Nanobody substitutions against a DUF2787 domain-containing protein

The target is a DUF2787 domain-containing protein from Lentisphaera araneosa HTCC2155.

Target sequence: MNCLGLTINPKLNLLLTAIIMDHDVSRKSLTINFRDPNYSAERGGFHPVEIMIDERELIQYITDFSYLGRGAYPDLSKEIEFDFRNQIFCHLQREYALQDGAQVFKLWQANFVAYNDLGAYQIEVSIS

Starting nanobody, numbered sequentially along the chain: EVQLVESGGGLVQAGGSLRLSCVASGIPHPFITAAWYRQPPGNERDWVATIDFGGTNYADSVKGRFTVSRDNAKNTLYLQMNSLEPEDTATYYCWDSGLGIWGQGTLVTVSS

A model of the two together, with the target as the first chain:
């Protein structure tokens, strides 16, 4: 897998490769959703993650979501996004050049693979 | 084991100051985005302050009095609270992005 303009973590690359092989979806455009079924605005938990990969195995975006706002009905919203197609790093509804997010991406990937190693996520694959 | 542990709370007179700390363990790179919340007695948990890539943000009720900061080398998030008012009495909790867990909290009591 390739992240155009940034470096993919080797463990993340292995994880995504294994998911593609296990679901026999090579050379297809797909979206992978990582979800902690216990995550809620009240309890907390591991934030959902969505990764889209095209048929050339190029990662199109990686998005981390959280419940944002305060009130009776908080909504699940994008918290952090690495948009490789458009070369944008988005954080809390602000856009930056992708390269400005390089250090955050390095740290975010390390945390994400660690959470996955803890068994935080149920994984769902969708062909697009 | 993944943990967030808050400390530094206590009893203080109005106008006083306290510094809260939150130490993270079991997380490779805590506090990429982080926040402080508080729960006044008998009330809902309220947002206090956030620190993220774009800087810091504060609830209107604490602007100019509270400062959030972090020390990544120590895996520690801080909340400096100045000019404390009785309305600041609450249990204070830290929060980490990507993981969204709560610690046990640290009680701050501000007497008039």
């Amino acid at each position: 897998m390739n992240c155009l303009g940034l470096t993919i973590n080797p463990k993340l690359n292995l994880l995504l490769t294994a998911i593609i092989m296990d679901h026999d979806v090579s050379r297809k455009s797909l979206t992978i959703n990582f979800r902690d079924p216990n995550y809620s605005a009240e309890r907390g938990g591991f934030h959902p993650v969505e990764i889209m990969i095209d048929e050339r195995e190029l990662i199109q975006y990686i998005t981390d979501f959280s419940y944002l706002g305060r009130g009776a009905y908080p909504d699940l919203s994008k918290e952090i996004e690495f948009d490789f197609r458009n070369q944008i790093f988005c954080h809390l509804q602000r856009e930056y050049a992708l390269q400005d997010g390089a250090q955050v991406f390095k740290l975010w990937q390390a945390n994400f693979v660690a959470y996955n190693d803890l068994g935080a996520y149920q994984i769902e694959v969708s062909i697009s | 084991e993944v943990q967030l542990v808050e400390s530094g709370g206590g009893l203080v007179q109005a106008g006083g100051s306290l510094r809260l700390s939150c130490v993270a363990s079991g997380i490779p790179h805590p506090f990429i985005t982080a926040a402080w919340y508080r729960q006044p007695p008998g009330n809902e948990r309220d947002w206090v302050a956030t620190i993220d890539f774009g800087g810091t943000n504060y609830a209107d009720s604490v602007k100019g009095r509270f400062t959030v900061s972090r020390d990544n080398a120590k895996n520690t998030l801080y909340l400096q609270m100045n000019s404390l008012e009785p309305e600041d009495t609450a249990t204070y909790y830290c929060w980490d992005s990507g993981l969204g867990i709560w610690g046990q909290g640290t009680l701050v009591t501000v007497s008039s």

All structures and effects described here come from computational predictions assessed at the interface, and none has been measured.

Upon L99M, the complex with the target is predicted to form more readily. In the binder's CDR3, Leu99 rests against the target's Phe46, and Met99 keeps that contact. The flexible methionine may fit the aromatic ring more comfortably, though the contacts themselves show no difference. This mutant becomes the baseline.

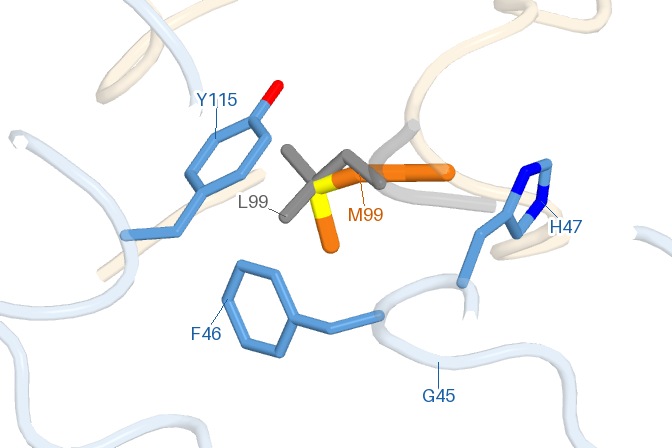
L99M near the target's Gly45, Phe46, His47 and Tyr115, with the old side chain gray, the new one orange and target residues blue. Throughout, dashed lines are the polar contacts of just the one model drawn; a bond that most other predictions lack is treated as absent in the text.

The F53Y/G98K mutant is predicted to bind far less strongly than the baseline. In the binder's CDR2, Phe53 lies against the target's Phe89, His91, Tyr96 and Asp100, while Gly98 in CDR3 only grazes the target's Gly45, Phe46, His47 and Tyr115. The mutant has no reliable bound structure, so the added hydroxyl and the added charge cannot be judged separately.

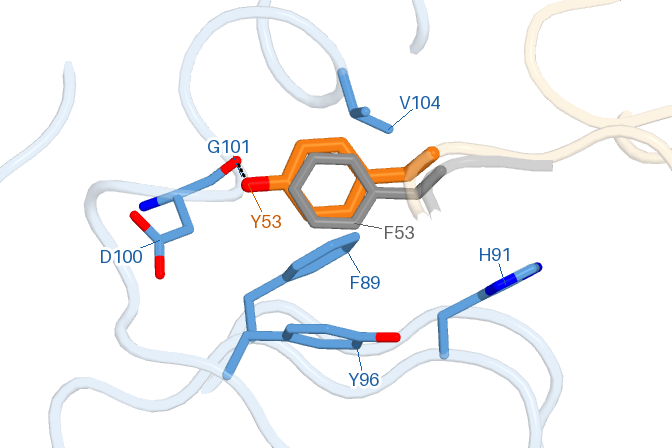
F53Y among the target's Phe89, His91, Tyr96, Asp100 and Val104.

Judged against the baseline, the F53A mutant's modelled hold on the target is looser. Without the ring, the binder's Ala53 only brushes the target's His91 and Val104, and the binder's Ile27 also loses its contact with the target's Tyr115. A methyl group is probably too small to cover this largely aromatic patch.

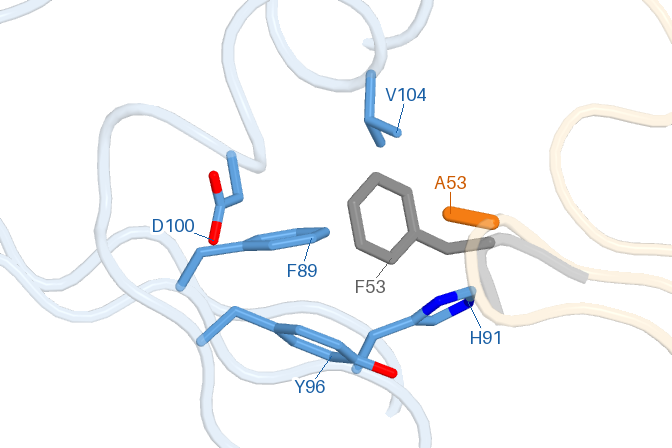
F53A beside the target's Phe89, His91, Tyr96, Asp100 and Val104.

Upon P28V, the complex is predicted to form far less readily. The binder's Pro28, in CDR1, sits against Asn111 and Ala114 of a target helix, whereas the valine mutant cannot be placed with confidence. Both side chains are small and nonpolar, which suggests that proline's restraint on the loop backbone is what matters.

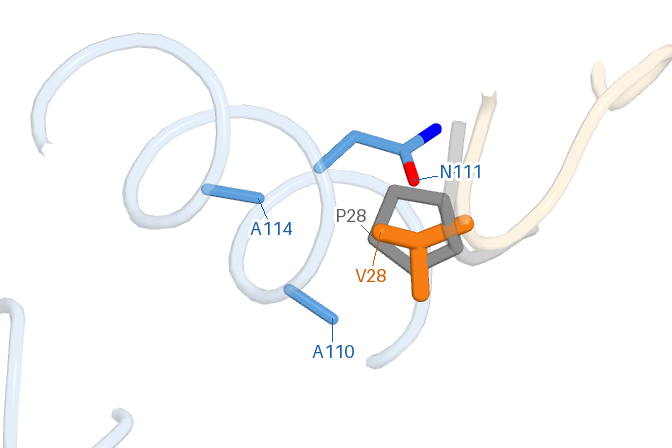
P28V next to the target's Ala110, Asn111 and Ala114.

The F53E mutant is expected to bind far less strongly, and it yields no dependable complex. The substitution removes the binder's ring from the target's Phe89, His91 and Tyr96 and would bring a negative charge near the target's Asp100. Lost packing and charge repulsion together could explain why it fares worse than alanine.

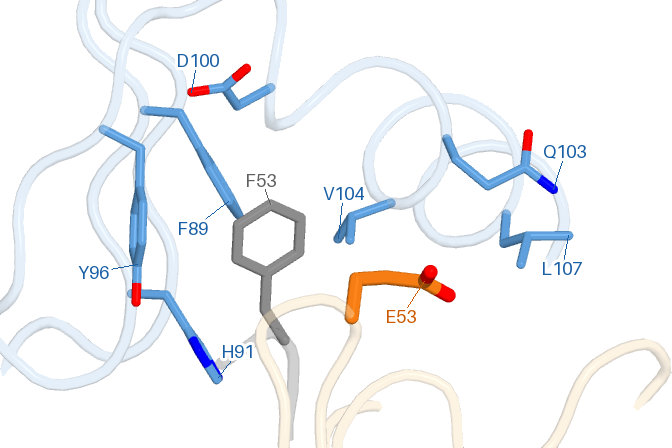
F53E facing the target's Phe89, His91, Tyr96 and Asp100.

With F53V and S97E, the predicted hold is far looser than the baseline's. The binder's Phe53 shrinks to a short, branched side chain, and CDR3 gains an acid at Ser97, whose backbone hydrogen bonds to the target's His47. The new binding geometry is unresolved. Losing the ring is a plausible cause given F53A, but this pair does not isolate it.

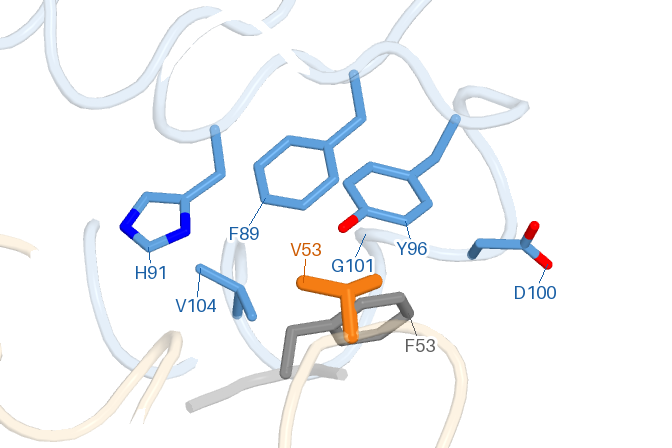
F53V amid the target's Phe89, His91, Tyr96, Asp100 and Val104.

Upon I27A and I32N, the modelled complex forms far less readily. These CDR1 isoleucines supply nonpolar contacts, Ile27 to the target's Tyr115 and Ile32 to its Leu107 and Trp108. With one shortened and the other made polar, the binder finds no convincing placement. Poorer hydrophobic coverage is a likely reason, although each substitution's share is unknown.

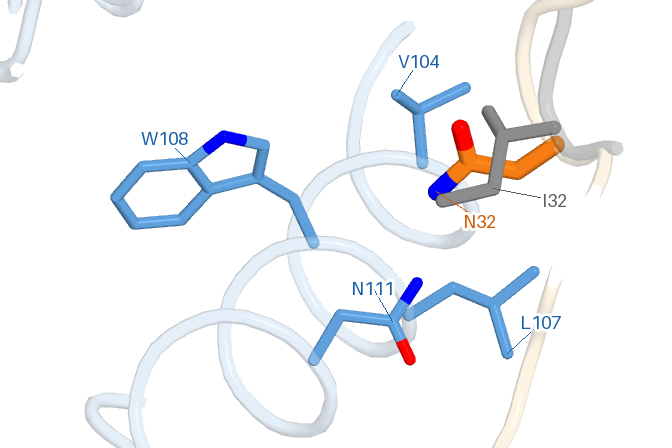
I32N near the target's Val104, Leu107, Trp108 and Asn111.

The G26K/F53Y mutant is predicted to bind less strongly. Position 26 in the binder's CDR1 makes no lasting target contact as either glycine or lysine. Tyr53 keeps the phenylalanine's partners on the target, reaches Val104 as well, and hydrogen bonds to the backbone of Asp100. These added contacts do not explain the decline. Burying a hydroxyl may carry a cost, or lysine may disturb CDR1.

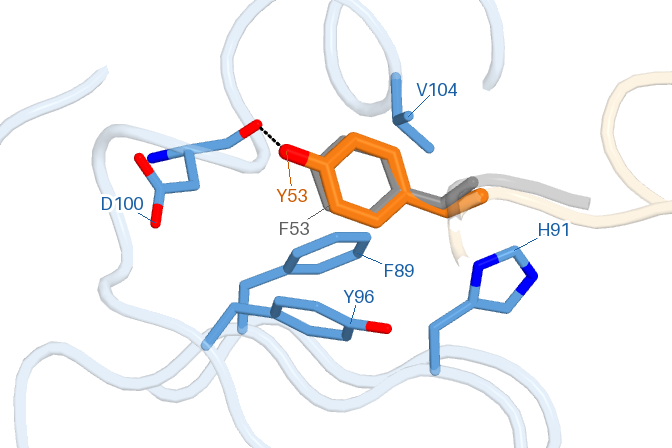
F53Y with the target's Phe89, His91, Tyr96, Asp100 and Val104.

Relative to the baseline, the I101L mutant's computed hold is neither firmer nor looser. Either side chain at this CDR3 position only skims the target's Arg43, Gly44 and Gly45. Moving a branch point probably matters little at the edge of the interface, and Ile101 stays.

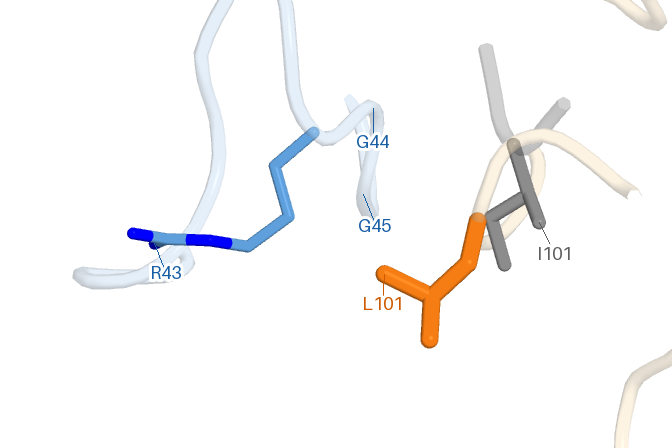
I101L alongside the target's Arg43, Gly44 and Gly45.

Upon F53V and G100K, the complex is expected to form far less readily, with no trustworthy structure to inspect. Besides losing the Phe53 ring, the binder loses Gly100 in CDR3, whose backbone hydrogen bonds to that of the target's Gly45. Such a close approach may leave little room for lysine, but either substitution could be responsible.

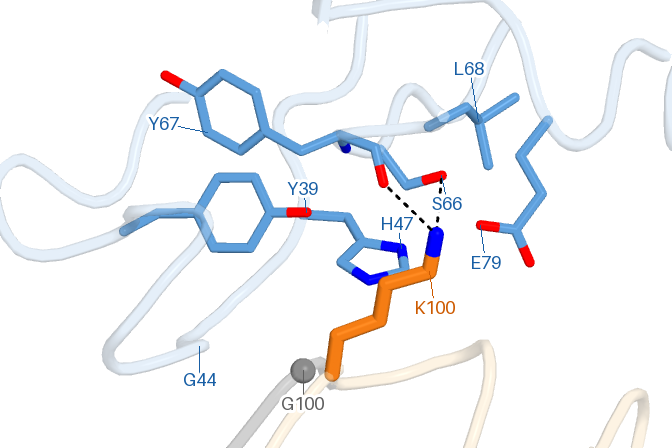
G100K near the target's Gly44, His47, Ser66 and Glu79.

The I27T mutant is predicted to bind about as strongly as the baseline. The binder's Thr27 still leans on the target's Tyr115 and adds a hydrogen bond to it, while the binder's Met99 loses its contact with the target's Phe46. The gain and loss may offset each other. A small polar residue seems tolerated here, but the baseline keeps Ile27.

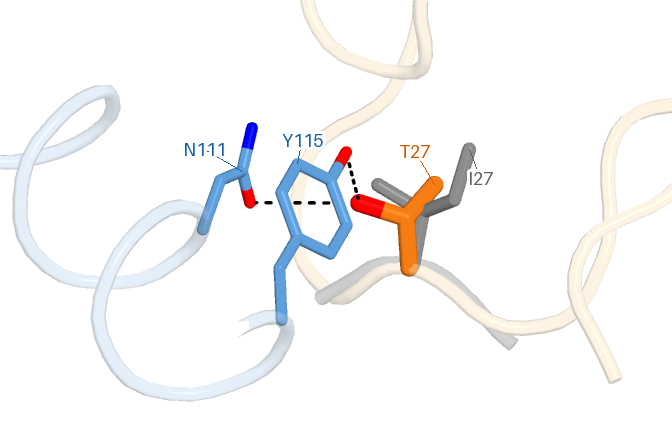
I27T beside the target's Asn111 and Tyr115.

Judged against the baseline, the F53V/G100R mutant's predicted hold is far looser. The binder again gives up both the ring that covers the target's Phe89 and Tyr96 and the glycine that meets the target's Gly45, and again its placement is uncertain. Arginine does no better than lysine, though the shared valine could mask a difference.

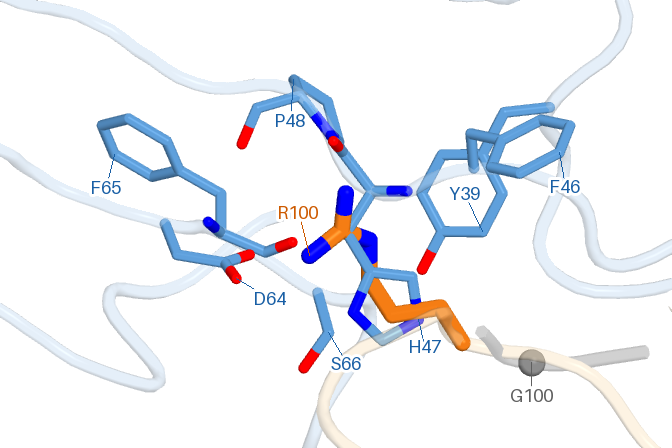
G100R, with the mutant overlaid on the baseline's pose, near the target's Phe46, His47, Asp64 and Ser66.

Upon G98R, the complex is predicted to form less readily. Where glycine made only glancing contact, the binder's Arg98 forms salt bridges with the target's Asp64 and Glu79, hydrogen bonds to its His47 and touches its Ile80. The binder's Asp52 in CDR2 meanwhile loses contact with the target's Leu92. The new pairings look favorable and do not account for the result, but they may fail to repay the cost of stripping water from charged groups.

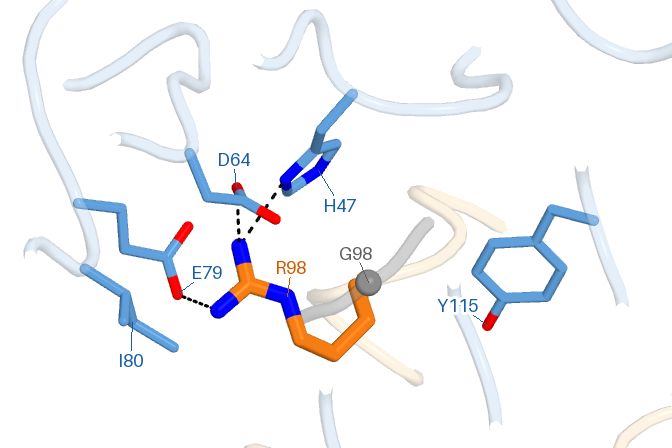
G98R among the target's His47, Asp64, Glu79 and Ile80.

The S97T/G100R mutant is expected to bind less strongly. The binder's Thr97 hydrogen bonds to the target's Glu79, replacing Ser97's backbone bond to His47. Arg100 gives up the backbone bond to the target's Gly45, instead resting on and hydrogen bonding to His47 and forming a salt bridge with Glu79. Elsewhere, the binder's Thr33 settles against the target's His91, and its Asp52 leaves the target's Leu92. The new side-chain bonds may be poor replacements for the backbone ones.

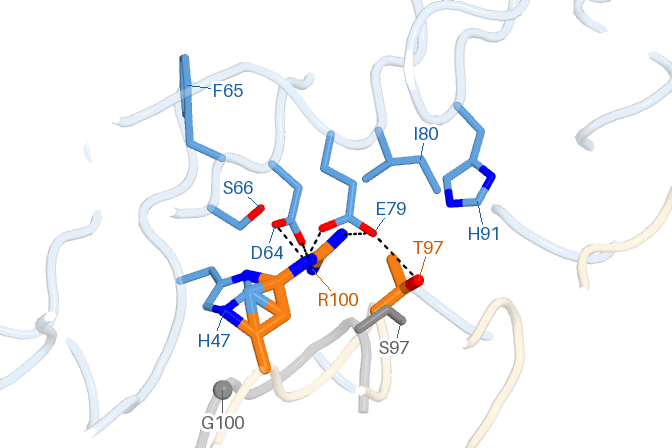
G100R and S97T near the target's His47, Asp64, Glu79, Ile80 and His91.

Compared with the baseline, the I101V mutant's modelled hold is essentially unchanged. The binder's shorter Val101 no longer reaches the target's Arg43 but still grazes Gly44 and Gly45. As with leucine, this suggests that the side chain contributes little, and the substitution is not kept.

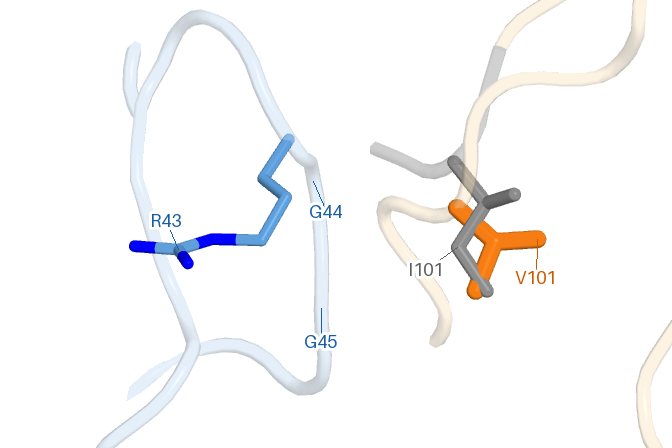
I101V next to the target's Arg43, Gly44 and Gly45.

Upon G98P and G100N, the complex is predicted to form less readily. Both binder glycines lie by the target loop that runs from Gly45 to His47, and without them no well-defined complex emerges. Proline restricts the backbone and asparagine adds bulk, so either might keep CDR3 from following that loop.

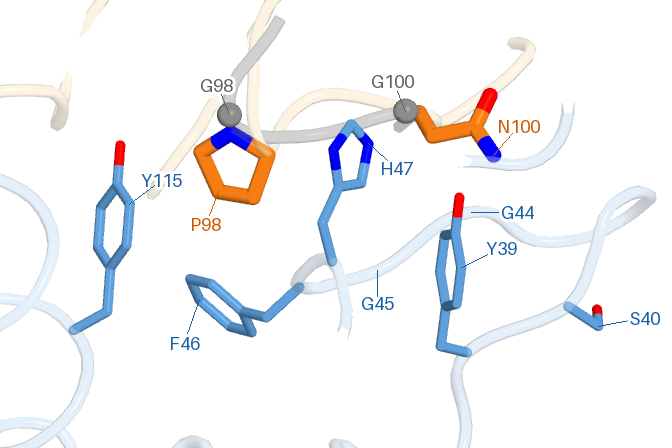
G100N and G98P near the target's Gly45, Phe46, His47 and Tyr115.

The G54T mutant is predicted to bind more strongly. In the binder's CDR2, Gly54 hardly reaches the target's Tyr96, whereas Thr54 lies against it, extending the contact made by neighboring Phe53. The binder's Thr33 also settles against the target's His91, and its Asp52 leaves the target's Leu92. Those shifts appeared in the less favorable S97T/G100R mutant too, so the added Tyr96 contact is the likelier explanation. G54T joins L99M in the baseline.

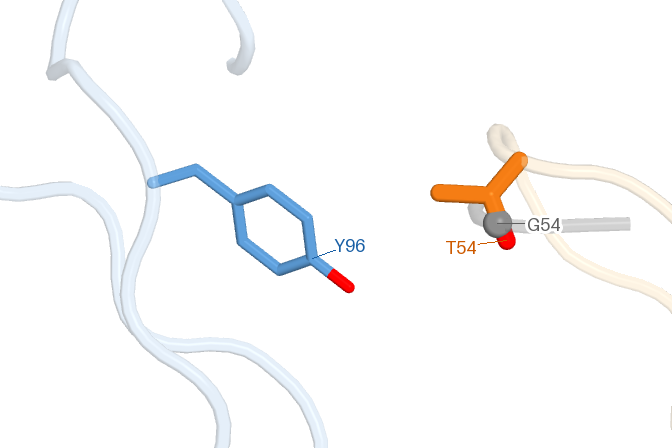
G54T beside the target's Tyr96.

Judged against this new baseline, the S97E/G98Q mutant's predicted hold is firmer. The binder's Glu97 trades the backbone bond to the target's His47 for a hydrogen bond to His91, and lies against Glu79, Ile80 and His91 despite sharing Glu79's charge. Gln98 turns a marginal position into a close contact with the target's Trp108 and Asn111, hydrogen bonding to the backbone of the former and to the latter.

Elsewhere, the binder's Ile27 gains contact with the target's Asn111. The binder's Thr33 loses its hydrogen bond to the target's His91, its Asp52 leaves that same histidine, and its Trp95 leaves the target's Glu79. The new bonds and packing apparently outweigh these losses and the like-charge approach. Neither substitution can be credited alone, and both enter the baseline.

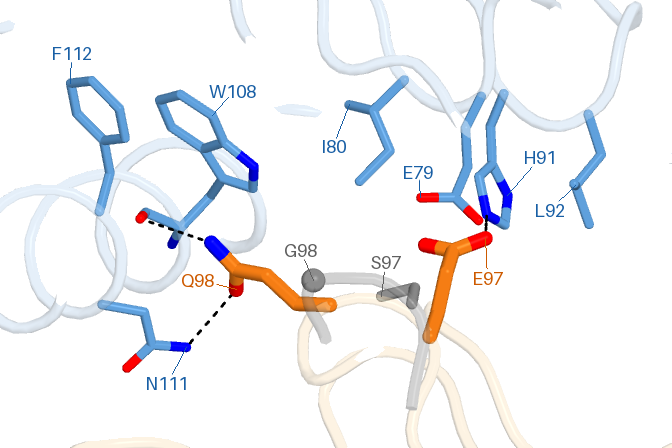
G98Q and S97E among the target's Glu79, Ile80, His91, Trp108 and Asn111.

Upon E97S and M99L, which restore two starting residues, the complex is predicted to form less readily. The binder's Ser97 recovers its backbone bond to the target's His47 but gives up the glutamate's contacts with Glu79, Ile80 and His91, and the binder's Thr33 hydrogen bonds to His91 again. Leu99 rests against the target's Tyr115, whereas Met99 in this baseline only grazes Gly45 and Tyr115. Gln98 is present in both designs, so Glu97, Met99 or both appear to contribute, and both are retained.

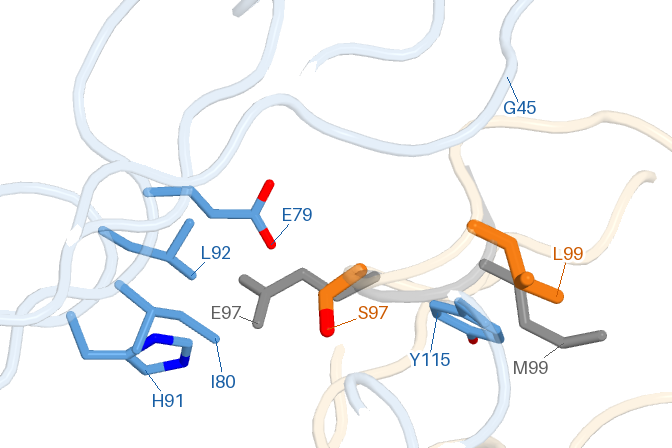
E97S and M99L near the target's Gly45, Glu79, Ile80, His91 and Tyr115.

The best design overall carries G54T, S97E, G98Q and L99M. It is predicted to bind far more strongly than the starting nanobody, with moderate confidence in the modelled interface.

Final sequence: EVQLVESGGGLVQAGGSLRLSCVASGIPHPFITAAWYRQPPGNERDWVATIDFTGTNYADSVKGRFTVSRDNAKNTLYLQMNSLEPEDTATYYCWDEQMGIWGQGTLVTVSS

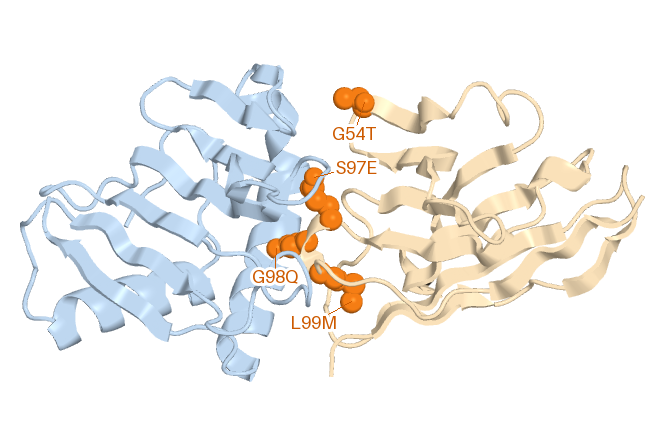
The whole final complex, with the target pale blue, the binder pale orange and the side chains that differ from the start as orange spheres.

Against this target, the predictions favor an aromatic ring at binder position 53, with phenylalanine covering the target's Phe89, Tyr96, Asp100 and Val104, and threonine at 54 adding contact with Tyr96. Along the target's helical surface from Val104 to Tyr115, they favor a CDR1 with a rigid Pro28 and a nonpolar Ile32, although Ile32 was only changed in a pair. The binder's His29 also touches the target's Leu107 and bonds through its backbone to Asn111. Position 27 accepts isoleucine or threonine against the target's Tyr115.

In CDR3, the favored combination is Glu97, hydrogen bonded to the target's His91, with a neutral, polar Gln98 reaching its Trp108 and Asn111. Methionine is preferred at 99, though its contacts do not show why, and position 101 is indifferent among the aliphatic residues tried. Gly100 is best left in place, with the caveat that every replacement came alongside another substitution.

The predictions argue against a small or acidic residue at binder position 53, against losing Pro28, and against long basic side chains at 98 or 100. Even when arginine forms salt bridges with the target's Asp64 or Glu79, the mutant is predicted to bind less strongly.